# A nanobody against an OB domain-containing protein

The target is an OB domain-containing protein from Verrucomicrobiota.

Target sequence: MPNAARQDKVTAVSANTLTDIRNIRLKKAEALRAAGLNPYPSRSQRTHYVKPILEDFTKFDGQQVTVAGRLMSWRKQGALAFGHVQDQTGRIQLFLRRQLVQPTDAAVGNVGYNELNLLDLGDFIEATGKVVKTERGEISVLVEHLRLLTKAIRRG

Starting nanobody, numbered sequentially like the target: QVQLVESGGGLVQAGGSLRLSCAASGRTSSIIAVGWFRQAQGKEREFVATIGLRSGRTYYTNSVKGRFTISRDDATNTVYLQMNSLKPEDTAIYYCAAAEPDFIADDVSVDEFDYWGQGTQVTVSS

This is the structural model for those sequences.
């Protein structure tokens, strides 16, 4: 049984810092499983790399895409959430609206809006939705489906 | 801070028209979108229409499409809701709202808006 869940116990200073981060992320992986999600699914359904979308927005405007990469920023503001996913070609904003994000569904691996707090920076994720330009000019994916591909347990 | 003041409400017979105004003052350069919501007695506040202030893109709830038009006048920081072919079911308090973070014109919820006006009553008699 892992000792990291025992309260009031501290093991080692440098191991504590890395162990604390790892244990928090392991608990989030367990919570994802409790919500019926596989934190380590076997494959991505990516249809597009990010850079081509950014370079030719008019071609992709309104088109449904699936992008995949590391979650590089994450901010939730009530019924809206914002993030960036970075693949090897570039970084694109994710725009999440609570009413549009499909609910948690283990059969397809979807992470619902209420489970967004289980994601961490560095997680490998997949986002499906329409390419849009926001009022602030950000080329974004208006997310309908969000999937966790790999939980980042070791993070630095 | 942004202040919003609605005007133009009133009593009108079915089939008639009204134009609502939403005048914005204060740090208006910070807002990126304006929306209209309405609340009938005993019901929850519901989305009516919205306009993105950079793009001019609009979005309308289905029940008002073709009858209502949202527009803006940047020179006066005023957004309008032209309401034509009014029906008794349009009776409500109409609220103007403004958003600051980012925005995509669509079917939006009250939670996406940061500033609210006091509301103006629209009553459509049969």
């Amino acid at each position: 049984m892992p000792n990291a869940a025992r309260q009031d116990k501290v093991t080692a200073v440098s191991a504590n810092t890395l162990t604390d981060i790892r244990n928090i992320r392991l608990k989030k992986a367990e919570a994802l499983r409790a919500a019926g999600l596989n934190p380590y699914p076997s494959r991505s359904q990516r249809t597009h790399y990010v850079k081509p979308i950014l370079e030719d927005f008019t071609k992709f405007d309104g088109q449904q895409v699936t992008v995949a990469g590391r979650l590089m920023s994450w901010r939730k503001q009530g019924a809206l959430a914002f993030g960036h996913v970075q693949d090897q070609t570039g970084r694109i904003q994710l725009f999440l609206r609570r009413q549009l994000v499909q609910p948690t569904d283990a059969a397809v691996g979807n992470v619902g809006y209420n489970e967004l707090n289980l994601l961490d920076l560095g997680d490998f994720i997949e986002a499906t939705g329409k390419v849009v330009k926001t009022e602030r000019g950000e080329i974004s994916v208006l997310v309908e489906h969000l999937r966790l591909l790999t939980k980042a347990i070791r993070r630095g | 801070q942004v202040q919003l003041v609605e005007s133009g409400g009133g009593l009108v017979q079915a089939g008639g028209s009204l134009r609502l105004s939403c005048a914005a003052s204060g740090r208006t350069s910070s807002i990126i979108a304006v929306g209209w919501f309405r609340q009938a007695q005993g019901k929850e506040r519901e989305f009516v229409a919205t306009i993105g202030l950079r793009s001019g893109r609009t979005y309308y709830t289905n029940s008002v499409k073709g009858r209502f038009t949202i527009s803006r006048d940047d020179a006066t920081n005023t957004v309008y809701l032209q309401m034509n072919s009014l029906k008794p079911e349009d009776t409500a308090i109409y609220y103007c709202a403004a958003a600051e973070p980012d925005f995509i014109a669509d079917d939006v919820s009250v939670d996406e808006f940061d500033y609210w006006g006091q509301g103006t009553q629209v009553t459509v008699s049969s």

Nothing here was measured: every structure and every effect on binding is a prediction.

## CDR3 and the target's strands

The first variant carried I104V. In the starting design, our first baseline, CDR3 residue I104 lay against target F95, V132, T134 and L142, and its backbone hydrogen-bonded to target R97. Per the model, I104V probably did not alter affinity, and the baseline stayed. Valine lost only the L142 contact, suggesting that this largely hydrophobic patch accepts a smaller branched side chain.

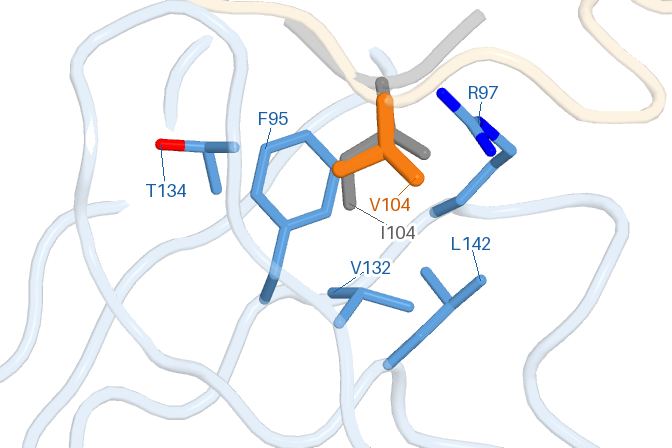
I104V with target F95, R97, V132, T134 and L142; close-ups show old side chains in gray, new ones in orange and target residues in blue. Only one of the repeated predictions is pictured each time, with dashes for its possible hydrogen bonds; some don't hold up in repeat predictions, and the text doesn't count them.

Next came D102G+D111S, both in CDR3. D102 touched target F82, F95, T134 and R136, hydrogen-bonding to T134 and the backbone of E135 and R136. D111 touched target A79 and formed a salt bridge with R98. The predicted effect on binding was strongly unfavorable. The model found no reliable binding mode, plausibly because both carboxylates were gone, though their separate contributions were unclear.

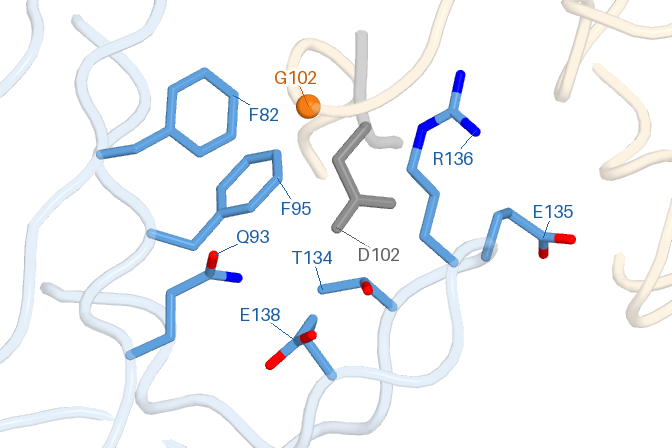
D102G on the baseline's pose, with target F82, T134, E135 and R136.

P101G replaced a CDR3 proline that only grazed target Q77, F82 and R136. The computed outcome was no real change in binding, so the baseline stood. Glycine still brushed R136, while neighboring D102 lost its contact with target F95 and its hydrogen bond to E135. The proline apparently contributed little.

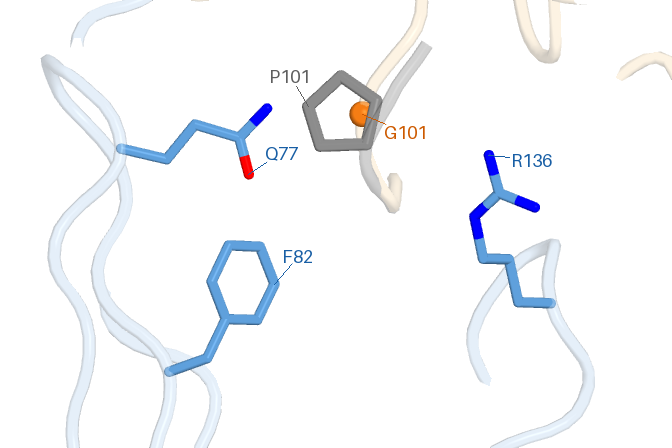
P101G with target Q77, F82 and R136.

E112F changed a CDR3 glutamate that rested against target L80 and R97 and formed a salt bridge with the latter. The modelled consequence for complex formation was a loss. Phenylalanine touched both residues but could not pair with the charge. Binder D107 took up a bridge to R97, apparently an inadequate substitute, and I104 lost its backbone hydrogen bond there.

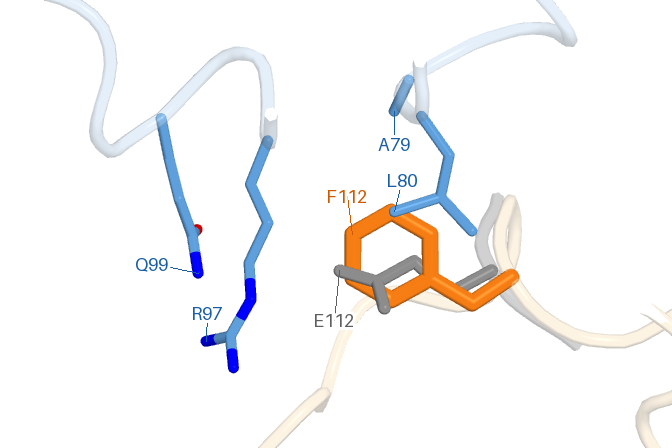
E112F with target A79, L80, R97 and Q99.

D102V altered only the aspartate that hydrogen-bonded to target T134, E135 and R136. Against the target, this variant was predicted to perform far worse than the baseline. No dependable complex emerged. Valine is similar in size to aspartate but cannot accept hydrogen bonds through its side chain, so the polar network was probably essential.

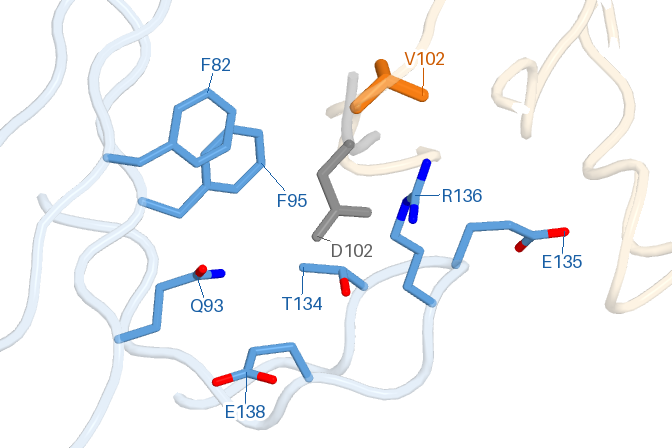
D102V with target F82, T134, E135 and R136.

## CDR2 and CDR3 around target E135, R97 and R98

L53F+D111F paired a mutation at CDR2 residue L53, which skimmed target E135, with one at D111, the partner of target R98. Per the model, the pair probably lowered affinity sharply. The nanobody could not be placed with confidence. The missing salt bridge or the bulk of either ring could have been responsible.

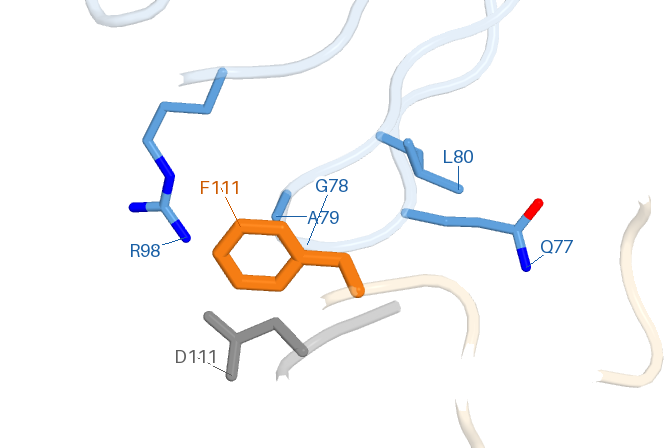
D111F on the baseline's pose, with target A79, L80 and R98.

R54N+D111K again changed the partner of target R98, along with CDR2 residue R54, which leaned on target E135 and hydrogen-bonded to it through the backbone. The expected effect on binding was highly unfavorable. No convincing pose remained. Lysine would put a positive charge beside R98, a likely source of repulsion, but R54N may also have contributed.

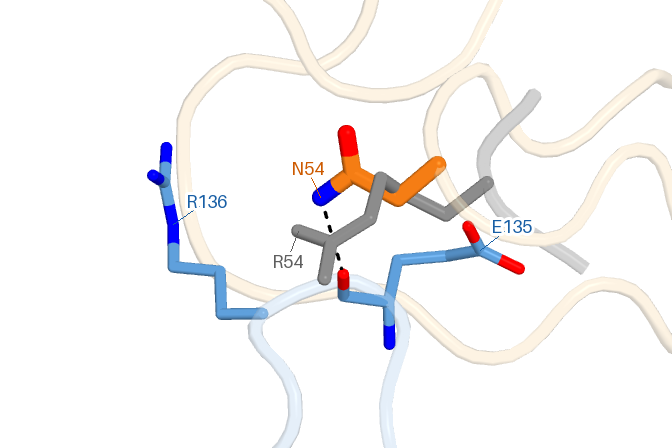
R54N with target E135 and R136.

L53A+I104Q changed the leucine at the edge of target E135 and the isoleucine against target F95, V132 and L142. The predicted outcome was a large loss of binding. The binding mode became uncertain. A polar amide would suit that greasy patch poorly, although shortening L53 might also have unsettled CDR2.

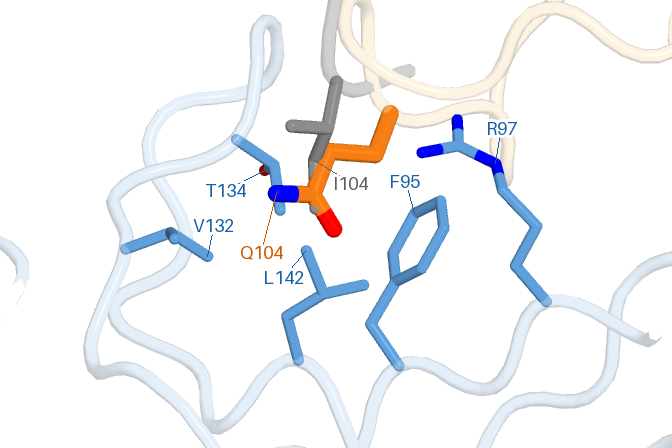
I104Q on the baseline's pose, with target F95, V132, T134 and L142.

E112R reversed the charge of the glutamate that touched target L80 and paired with R97. For complex formation, the computed consequence was a loss. Arginine kept only the L80 contact. As with E112F, binder D107 bridged to R97 and I104 lost its backbone hydrogen bond, so both results pointed to a need for an acid at 112.

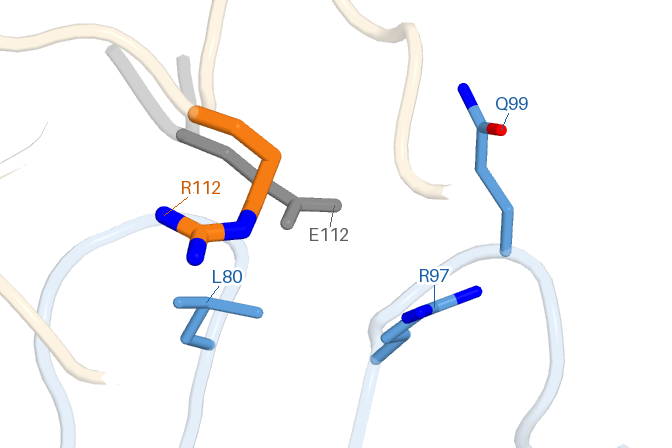
E112R with target L80, R97 and Q99.

D102G+I104M changed both the aspartate bonded to target T134, E135 and R136 and the isoleucine beside target F95. This form was predicted to bind far worse than the baseline, which remained the starting design. The model settled on no trustworthy arrangement. Given D102V, losing the aspartate could have sufficed, so little could be learned about methionine at 104.

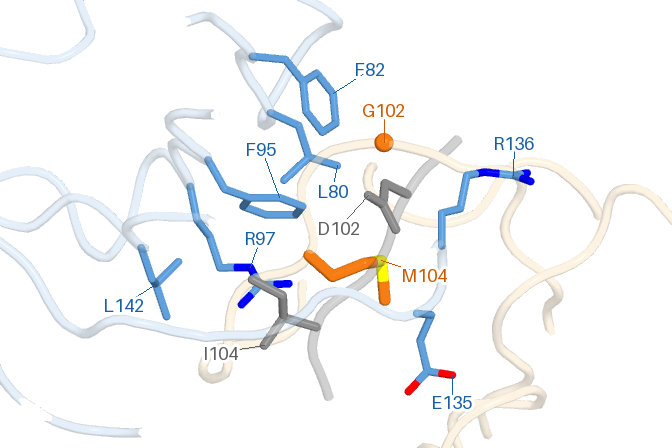
D102G+I104M on the baseline's pose, with target F82, F95, E135, R136 and L142.

## The target's E135 loop

A105T changed a CDR3 alanine that had no consistent contact with the target. Per the model, A105T probably boosted affinity, and it became the baseline. Threonine reached target E135. Binder D102 gained a hydrogen bond to target Q93, and binder D106 a backbone hydrogen bond to R97, while the contacts of D102 with F95 and I104 with V132 lapsed. The added reach and a small adjustment of CDR3 may together explain the gain.

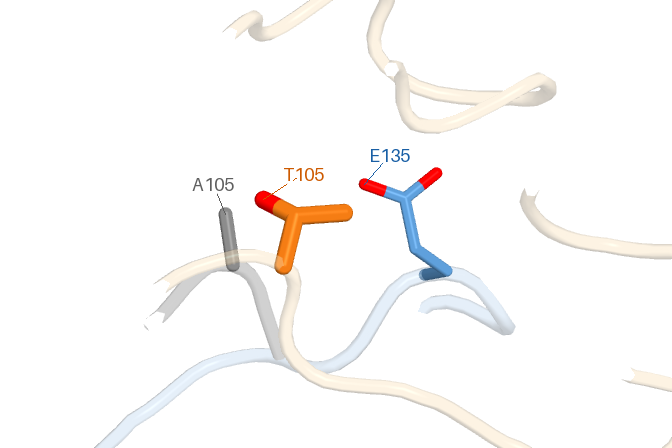
A105T with target E135.

G52H+S55R altered CDR2, where G52 lightly touched target E135 and S55 hydrogen-bonded to it through both backbone and side chain. The modelled effect on binding was severely unfavorable, and the A105T baseline was kept. No credible pose was found. Although arginine might be expected to attract E135, both replacements were much larger and may have crowded a close fit.

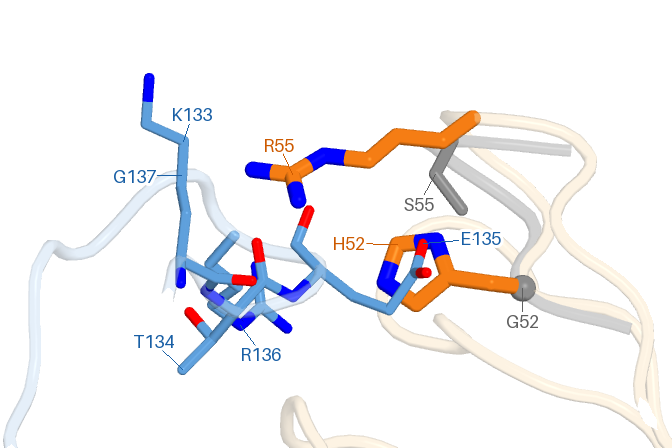
G52H+S55R on the baseline's pose, with target T134, E135 and R136.

## CDR3 and the target's arginines

P101E+E112D came next. In this baseline, P101 lay against target F82, while E112 touched target L80 and paired with R97. The predicted outcome was a gain in binding, and both mutations were carried forward. E101 formed a salt bridge with target R75, touched Q77 and F82, and made a backbone hydrogen bond to R136. D112 kept the R97 bridge but lost L80, and binder T105 now hydrogen-bonded to target E135. The new charge pair was an attractive explanation, though neither mutation was tested alone.

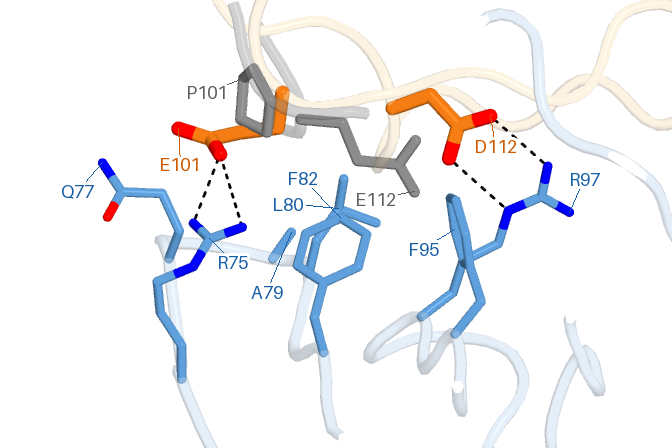
P101E+E112D with target R75, Q77, L80, F82 and R97.

D112W replaced the aspartate whose contact was the salt bridge to target R97. The expected consequence for complex formation was a heavy loss, and D112 was retained. Tryptophan spread over target A79, L80 and R97, while binder E101 lost its hold on target F82 and R136. As with phenylalanine, nonpolar contact seemed unable to replace the charge pair.

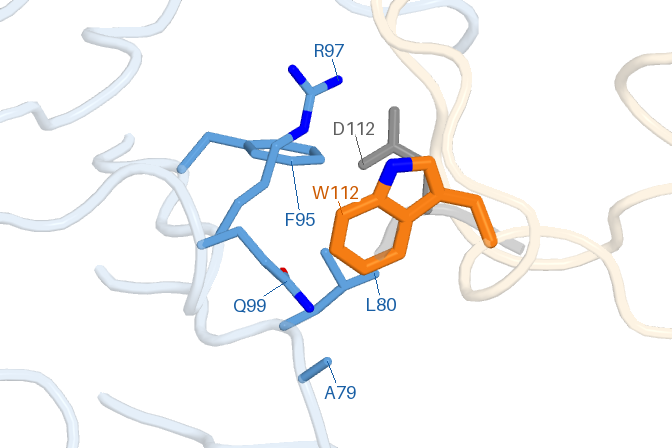
D112W with target A79, L80 and R97.

F103R+D112E changed the partner of target R97 together with CDR3 residue F103, which lay against target E135 and shared a backbone-to-backbone hydrogen bond with it. This variant was predicted to perform better than the baseline, and both mutations were kept. R103 preserved the backbone bond but lost the side-chain contact and formed no salt bridge. E112 held R97 and regained target L80, which binder E101 now also touched. Binder D111 regained its bridge to target R98, while D107 lost bridges to R97 and K130. These mixed changes did not establish which mutation helped.

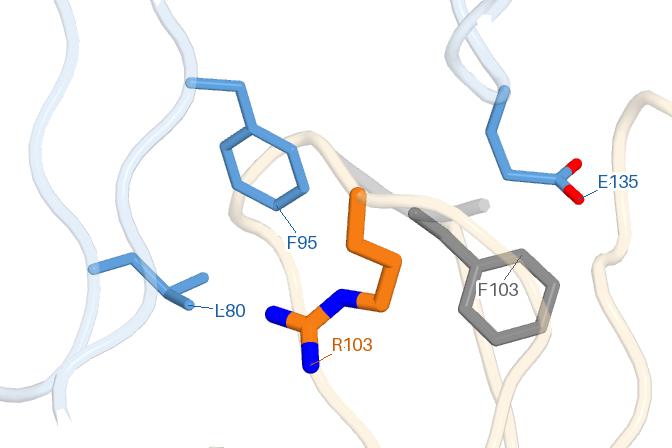
F103R with target L80, F95 and E135.

## The whole interface

The best design carried P101E+F103R+A105T, with position 112 back at glutamate. It was predicted to bind far better than the start, with a confidently modelled interface.

Final sequence: QVQLVESGGGLVQAGGSLRLSCAASGRTSSIIAVGWFRQAQGKEREFVATIGLRSGRTYYTNSVKGRFTISRDDATNTVYLQMNSLKPEDTAIYYCAAAEEDRITDDVSVDEFDYWGQGTQVTVSS

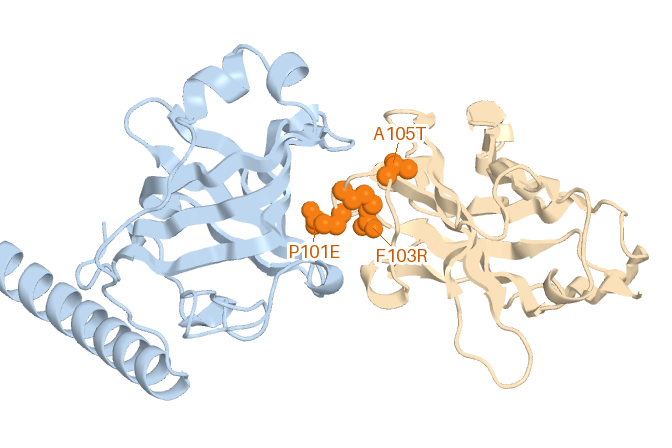
The final complex, with the target in pale blue, the nanobody in pale orange and side chains differing from the start as orange spheres.

The predictions favored an acidic CDR3 facing the target's arginines: E101 at R75, D106 and E112 at R97, and D111 at R98. Either acid served at 112, whereas aromatic or positive residues fared worse. Every variant that replaced D111 also did badly, though each carried another mutation.

At the target's T134–R136 segment, the predictions favored the hydrogen bonds of binder D102, the backbone bond of position 103, and small hydroxyl-bearing residues at 55 and 105 beside target E135. Target F95 and V132 suited a branched hydrophobic residue at 104, either isoleucine or valine. The changes to avoid were removing D102 or the acid at 112 and, less certainly, replacing D111, making 104 polar or adding bulk to CDR2.